# Reading a nanobody interface through single swaps

The target was a glutaredoxin domain-containing protein from Burkholderiales.

Target sequence: MKWPPLSLLAVVALTALASWAWRGHVAAQDGELLKQRARPGDIRMISSETCPYCLAARRWMTQEGVPFSECFIERDAQCLSDYQALGAVGTPTLVVRGQRVIGFDRARLLEILK

Starting nanobody, numbered sequentially along the chain: QLQLVESGGGLVQAGGSMRLSCAASGTIGKLLVGWHRQAPGKQRELVAKIFGDYTGYDDSVKGRFTISRDNTKNTVYLQMNSLKVEDTAVYYCAARDLDRPKYDYWGQGTQVTVSS

Predicted complex (target, then binder):
Amino acid sequence: MKWPPLSLLAVVALTALASWAWRGHVAAQDGELLKQRARPGDIRMISSETCPYCLAARRWMTQEGVPFSECFIERDAQCLSDYQALGAVGTPTLVVRGQRVIGFDRARLLEILK
Amino acid sequence: QLQLVESGGGLVQAGGSMRLSCAASGTIGKLLVGWHRQAPGKQRELVAKIFGDYTGYDDSVKGRFTISRDNTKNTVYLQMNSLKVEDTAVYYCAARDLDRPKYDYWGQGTQVTVSS
Repeated sequence: MKWPPLSLLAVVALTALASWAWRGHVAAQDGELLKQRARPGDIRMISSETCPYCLAARRWMTQEGVPFSECFIERDAQCLSDYQALGAVGTPTLVVRGQRVIGFDRARLLEILK
Repeated sequence: QLQLVESGGGLVQAGGSMRLSCAASGTIGKLLVGWHRQAPGKQRELVAKIFGDYTGYDDSVKGRFTISRDNTKNTVYLQMNSLKVEDTAVYYCAARDLDRPKYDYWGQGTQVTVSS
């Protein structure tokens, strides 16, 4: 008789819950570090109105109190020009203390803002 | 007001090498810096650009030209190898501050002449 998968399901569920809780803790820790390190003017996000990653980044930085500015390539000719000068490789594109960051990468932001 | 001064131009034989320098009167490390060139009878064109760790090149110079920056000297370089007669132009250094409204700083240019 095969042993039922109930104990296997419990182990999988517990490991998934622990992994989920740990990832949430790391994200909150990143937010506190970024809030501490970033000053107004350090982070500029070049965004698009139809960009779900831009929306997610905006919501997260707002929730964590990380200062940033944002411009939209559809609304602002200078924003579009700057996007194109940086290679037009996709939104969001961040300008962080004179560095280009493709996408919203918390680890990269923390590294630049040390 | 940031000032840019190009140097290093001159006459070189085809196949030769030359390094241009763009010295800035102030901090350049947070600026988008580009080398442009204008050949006689042609429009000015971007040749190479640098912003932080990001570099970009026009297809006509990829593999032959290398842009680099020394932030301690506030200087940007253009190393030009395997030069062709078609590279003959006045070369200009330009910089853009991505944190300020829409204006570029330009140098006066340096002549590069490639002889066959």

All structures and binding effects described here were computed, and none was measured.

## The CDR2 loop

The first mutant, Phe51→Ser, was predicted to weaken binding greatly. In the starting nanobody, this CDR2 phenylalanine lay against Leu86 on a target helix and against the target's Val95, Gly98, Gln99 and Arg100. The serine mutant had no reliable bound structure, so its contacts could not be read. A small, polar side chain probably could not replace a ring that covered so much surface.

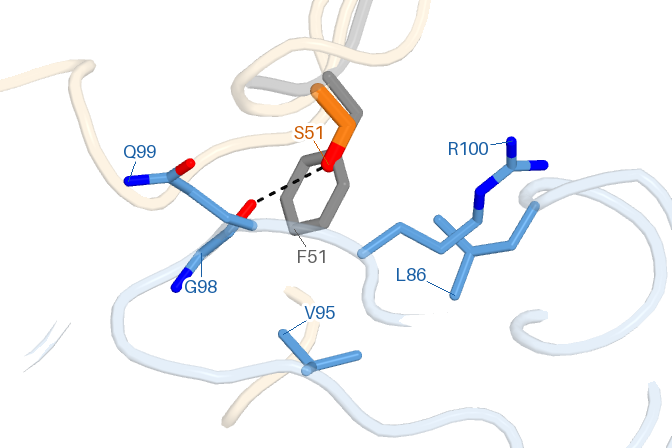
Phe51→Ser is shown with the old side chain in gray, the new one in orange, and target residues Leu86, Val95, Gly98, Gln99 and Arg100 in blue. Here and below, any dashes link polar atoms that lie close in one sampled model; some don't hold up in repeat predictions, and the text doesn't count them.

Next door, Gly52→Asn also sharply weakened predicted binding. The glycine had formed a backbone-to-backbone hydrogen bond with the target's Gly98, whereas the mutant could not be placed with confidence. Such a bond brings two main chains close together, and glycine, with no side chain and unusual freedom to bend, may have made that approach possible.

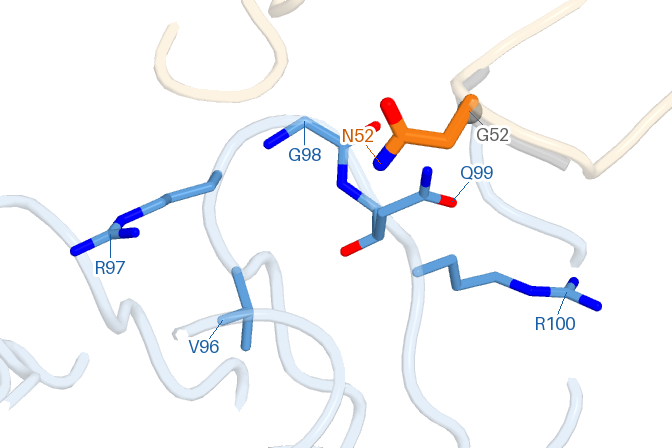
Gly52→Asn is overlaid on the parent's pose, beside the target stretch from Val96 to Arg100.

A large loss of predicted binding followed Asp53→Gln. The aspartate had made a salt bridge with the target's Arg108, while its backbone hydrogen-bonded to the target's Gln99. No dependable complex emerged with glutamine, which is longer and neutral. Losing the charge that paired with the arginine was a likely cause.

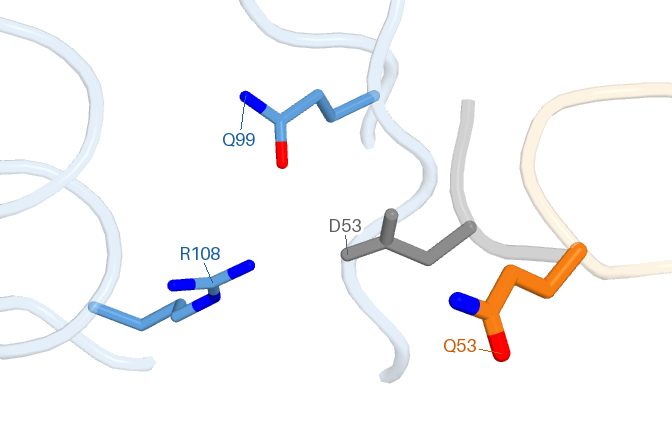
Asp53→Gln is shown with target residues Gln99 and Arg108.

Tyr54→Gly was predicted to weaken binding severely, so the starting design remained the parent sequence, the one on which the next swap was made. The tyrosine had rested against the target's Leu86 and Arg100, both also touched by the binder's Phe51. Without the ring, the nanobody's position was uncertain. Glycine removed that packing surface and may also have loosened the loop.

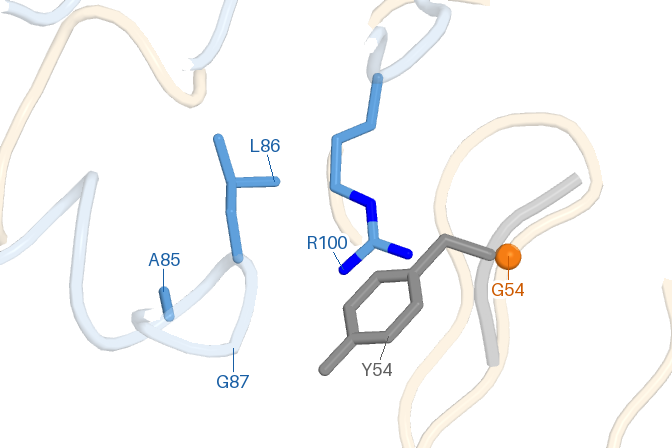
Tyr54→Gly is laid onto the parent's pose near target residues Ala85, Leu86, Gly87 and Arg100.

## Around the target's Val95 and the neighboring helix

In CDR3, Asp99→Leu was predicted to strengthen binding, and this mutant became the parent sequence. The aspartate had made no consistent contact, but leucine settled against the target's Val95 and Arg97. A hydrocarbon side chain plausibly suited both partners, since valine is nonpolar and arginine has a run of nonpolar carbons below its charged tip.

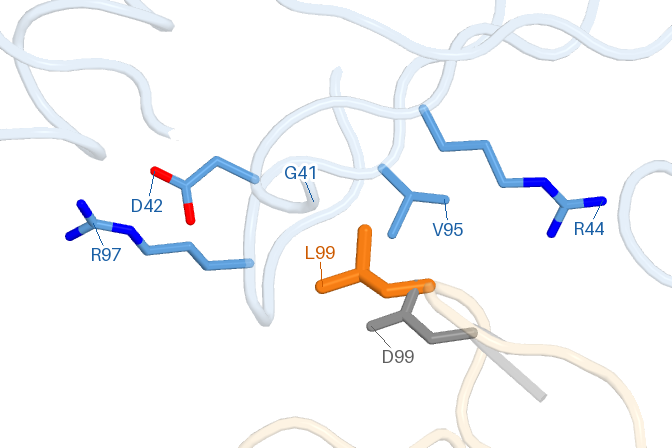
Asp99→Leu is shown among target residues Gly41, Asp42, Arg44, Val95 and Arg97.

The CDR1 swap Leu32→Phe left predicted binding far weaker than that of the new parent. The leucine had only grazed Ala85 on the target helix, and the mutant gave no trustworthy pose. So light a contact did not explain the loss. The larger ring may have crowded the interface or disturbed the nanobody's own loops.

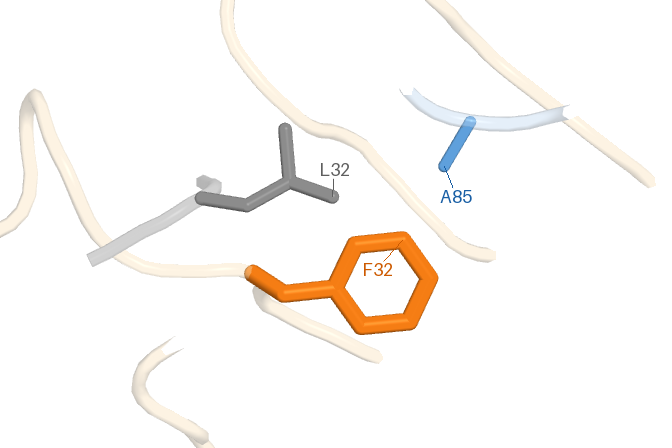
Leu32→Phe is shown beside the target's Ala85.

Predicted binding also fell steeply with Arg96→Thr in CDR3. The arginine had reached the target helix, forming a hydrogen bond with Ser81 and a salt bridge with Asp82. How the mutant would sit was unresolved, but threonine is short and uncharged. It could not supply the salt bridge and probably lacked the reach for the hydrogen bond.

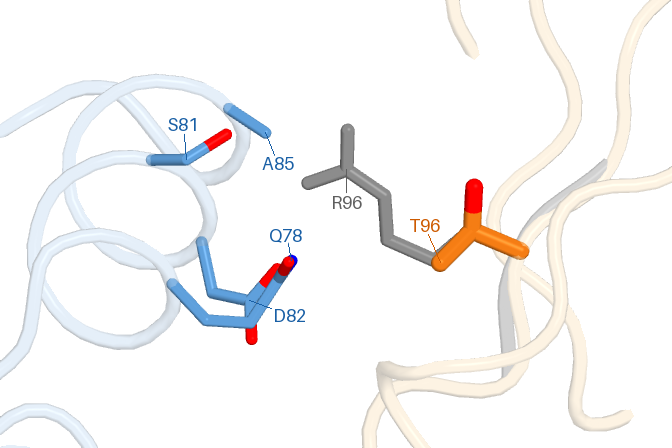
Arg96→Thr is superimposed on the parent's pose with target residues Gln78, Ser81, Asp82 and Ala85.

Leu99→Trp was predicted to weaken binding by a wide margin. Where leucine had fitted against the target's Val95 and Arg97, tryptophan yielded no credible bound arrangement. Both are hydrophobic, which suggested that the bulky double ring was too much for the space available.

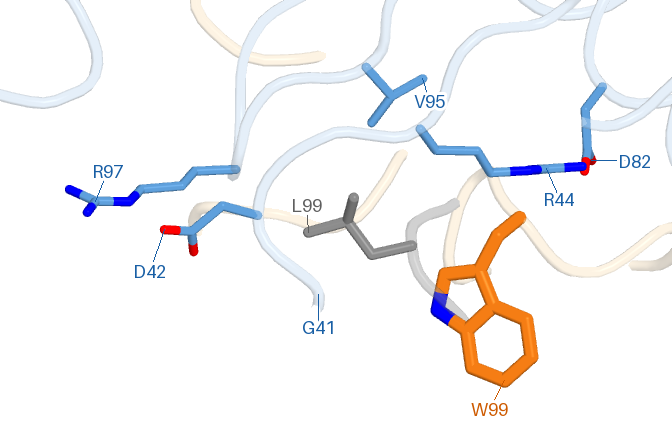
Leu99→Trp is overlaid on the parent's pose among target residues Gly41, Asp42, Arg44, Asp82, Val95 and Arg97.

Back in CDR2, Phe51→Asn caused a large drop in predicted binding. The swap removed the ring that covered the target's Leu86, Val95 and Gly98 through Arg100, and no clear pose remained. Asparagine is larger than serine but fared similarly, so both results pointed to a need for a broad nonpolar surface here.

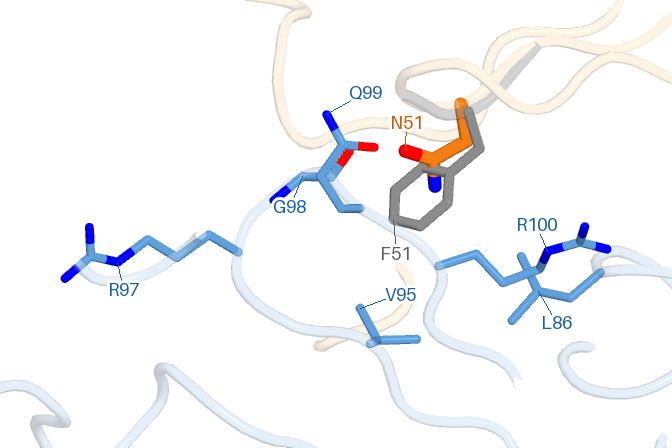
Phe51→Asn is laid onto the parent's pose with target residues Leu86, Val95 and Arg97 through Arg100.

The CDR3 mutant Leu98→Phe was predicted to bind much more weakly than the parent sequence. Leucine had done two jobs, hydrogen-bonding through its backbone to the target's Arg44 and nestling its side chain against the target's Asp82, Leu86 and Val95. The mutant's placement was too uncertain to interpret, though a flat, rigid ring may have fitted poorly where a branched side chain had been.

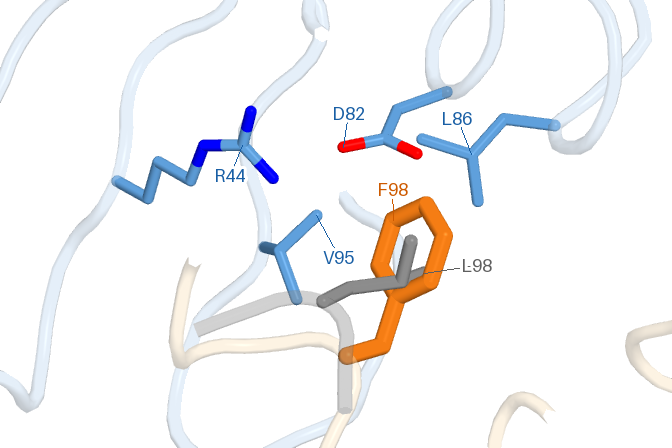
Leu98→Phe is shown with target residues Arg44, Asp82, Leu86 and Val95.

## CDR3 near the target's Arg44 and Gln78

Pro101→Gly strengthened predicted binding and joined Leu99 in the parent sequence. Proline had pressed against the target's Arg44 and Gln78, while glycine only brushed those residues and nearby Asp82. Elsewhere, a hydrogen bond from the binder's Tyr54 to the backbone of the target's Gly87 was lost. These contacts did not account for the gain. One possibility was that freeing the backbone from proline's ring let CDR3 sit with less strain.

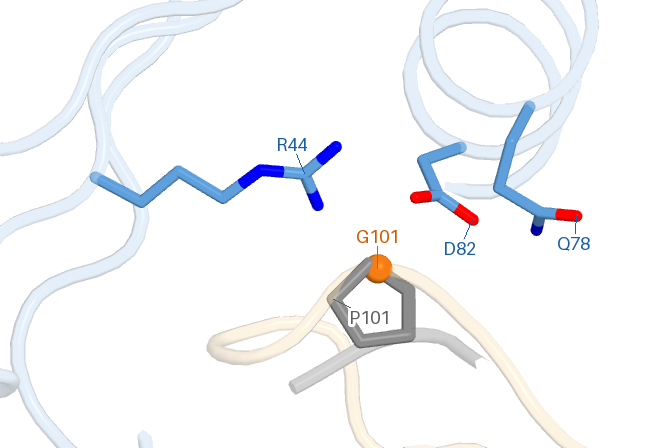
Pro101→Gly is shown with target residues Arg44, Gln78 and Asp82.

## The target's Arg97–Gly98 loop

Repeated on this parent, Gly52→Asn was again predicted to weaken binding greatly. Glycine had still been making its main-chain hydrogen bond to the target's Gly98, and asparagine again left the complex poorly defined. The two CDR3 swaps had apparently not relaxed the constraint on this part of CDR2.

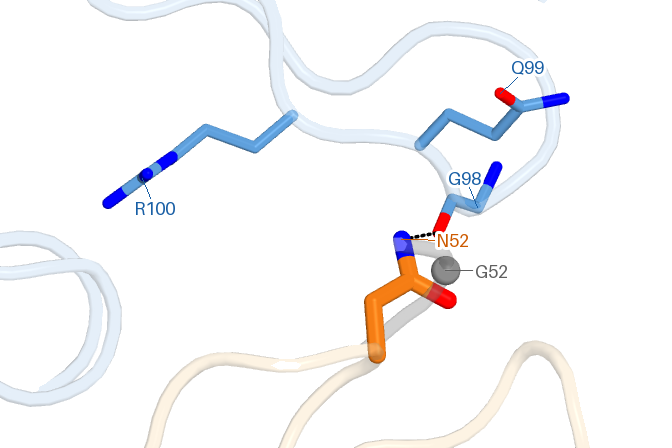
Gly52→Asn is shown beside target residues Gly98, Gln99 and Arg100.

With Leu99→Ile, predicted binding weakened. Isoleucine kept the contact with the target's Val95 but exchanged the target's Arg97 for Gly41. The two side chains contain the same atoms, with isoleucine branching closer to the backbone, so the difference probably came down to shape.

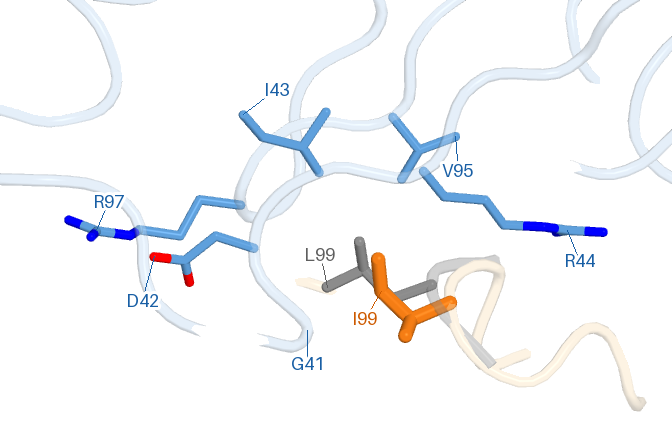
Leu99→Ile is shown with target residues Gly41 through Arg44, Val95 and Arg97.

Lys30→Asn in CDR1 left predicted binding essentially unchanged, and the parent sequence kept its lysine. Both residues lay against the target's Arg97 and Gly98, and asparagine added a hydrogen bond to that glycine's backbone. The bond between the binder's Tyr54 and the target's Gly87 also returned. Extra hydrogen bonds need not bring a net benefit, perhaps because polar groups give up bonds with water to form them.

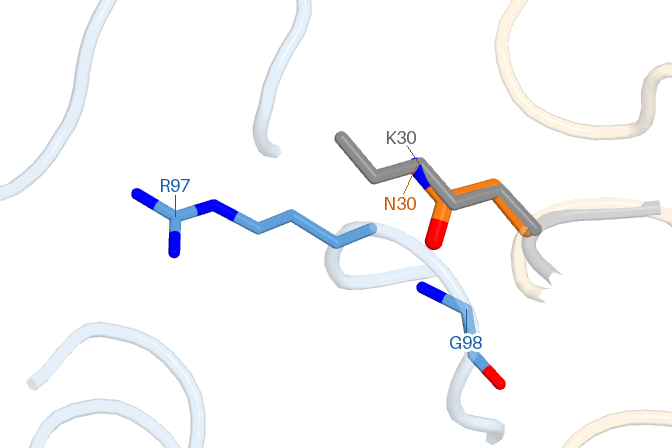
Lys30→Asn is shown beside target residues Arg97 and Gly98.

## Along the CDR3 loop

Tyr103→Pro was predicted to strengthen binding and was carried forward. Tyrosine had no lasting contact with the target, and proline only skimmed its Gln78. However, the binder's Arg96 gained a hydrogen bond to the backbone of the target's Ser81, and the backbone of the binder's Lys102 gained one to the target's Gln78. Proline restricts backbone rotation, so it may have held its neighbors in a shape that suited the helix.

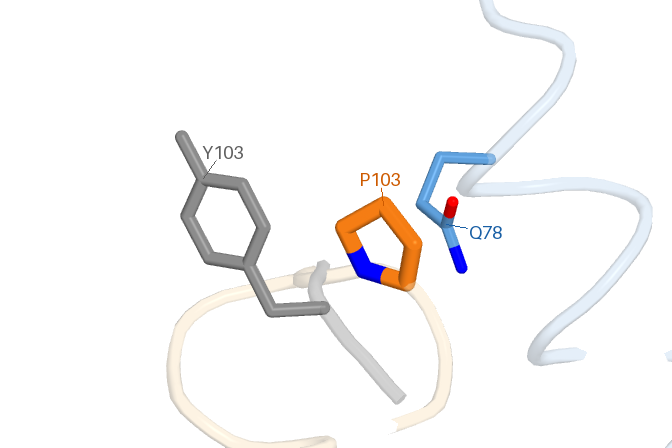
Tyr103→Pro is shown with the target's Gln78.

Against this updated parent, Leu99→Phe weakened predicted binding. The ring lay against the target's Gly41, Ile43 and Arg44 instead of Val95 and Arg97. The hydrogen bonds just gained by the binder's Arg96 and Lys102 also disappeared, suggesting that making room for the ring had shifted other parts of the loop.

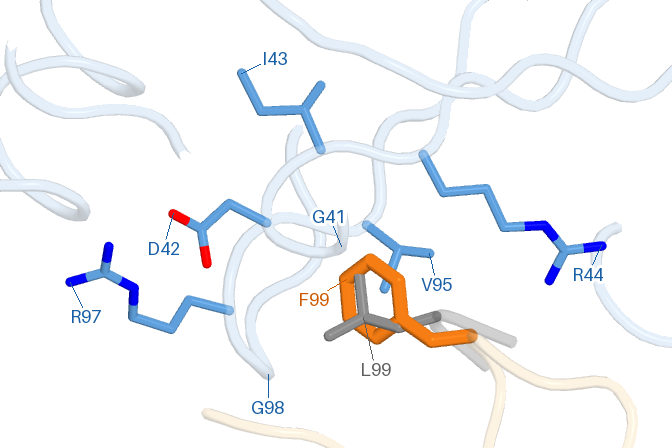
Leu99→Phe is shown among target residues Gly41 through Arg44, Val95, Arg97 and Gly98.

Leu98→Phe, now made alongside Gly101 and Pro103, was predicted to weaken binding, though less drastically than before. This time there was an interpretable pose. Phenylalanine kept the backbone hydrogen bond to the target's Arg44 and the contacts with its Asp82, Leu86 and Val95, and it also reached Ala85. Yet the binder's Leu99 lost touch with the target's Val95 and Arg97, and the binder's Lys102 lost its bond to the target's Gln78. The ring seemed to gain its extra contact at its neighbors' expense.

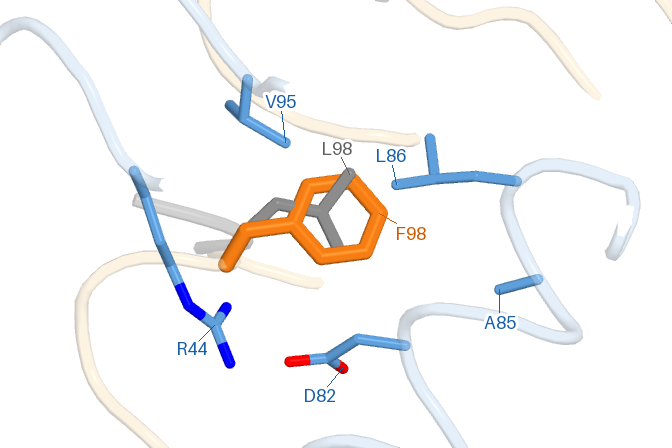
Leu98→Phe is shown with target residues Arg44, Asp82, Ala85, Leu86 and Val95.

## The whole interface

The best design in the series carried Asp99→Leu + Pro101→Gly + Tyr103→Pro, all in CDR3. Together these swaps were predicted to strengthen binding greatly over the starting nanobody, and the interface was modelled with confidence.

Its sequence: QLQLVESGGGLVQAGGSMRLSCAASGTIGKLLVGWHRQAPGKQRELVAKIFGDYTGYDDSVKGRFTISRDNTKNTVYLQMNSLKVEDTAVYYCAARDLLRGKPDYWGQGTQVTVSS

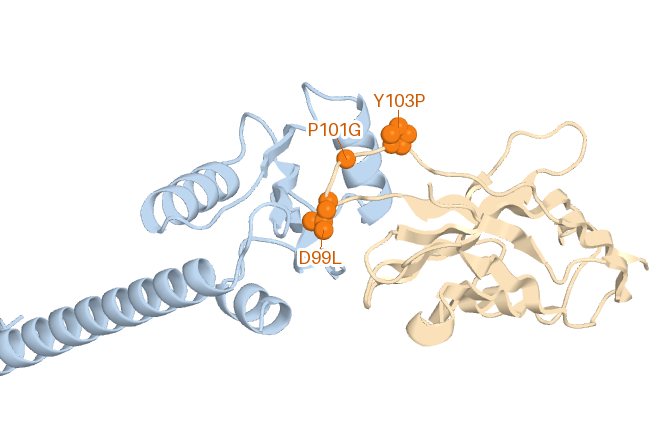
The whole final complex is shown with the target in pale blue, the binder in pale orange and the side chains that differ from the start as orange spheres.

Against this target, the predictions favored well-fitted nonpolar side chains over its Leu86 and Val95. On the binder, that meant aromatic rings at 51 and 54 and leucines at 98 and 99. Shape appeared to matter as much as hydrophobicity, since leucine at 99 outranked isoleucine, phenylalanine and tryptophan as well as aspartate.

Around that patch, the predictions favored a negative charge at binder position 53 for the target's Arg108, a long, positive side chain at 96 for the target's Ser81 and Asp82, and glycine at 52 for the backbone bond to the target's Gly98. Glycine at 101 and proline at 103 were preferred despite little direct contact, probably for their effect on the shape of CDR3. Binder position 30 accepted lysine or asparagine. The binder's Lys49 hydrogen-bonded to the backbone of the target's Ala85 but was never varied, so its importance remained untested.

The changes to avoid, by these predictions, were trading the CDR2 rings for small or polar residues, neutralizing either salt bridge, putting asparagine at 52, and replacing the binder's leucines at 32, 98 or 99 with bulkier aromatic side chains.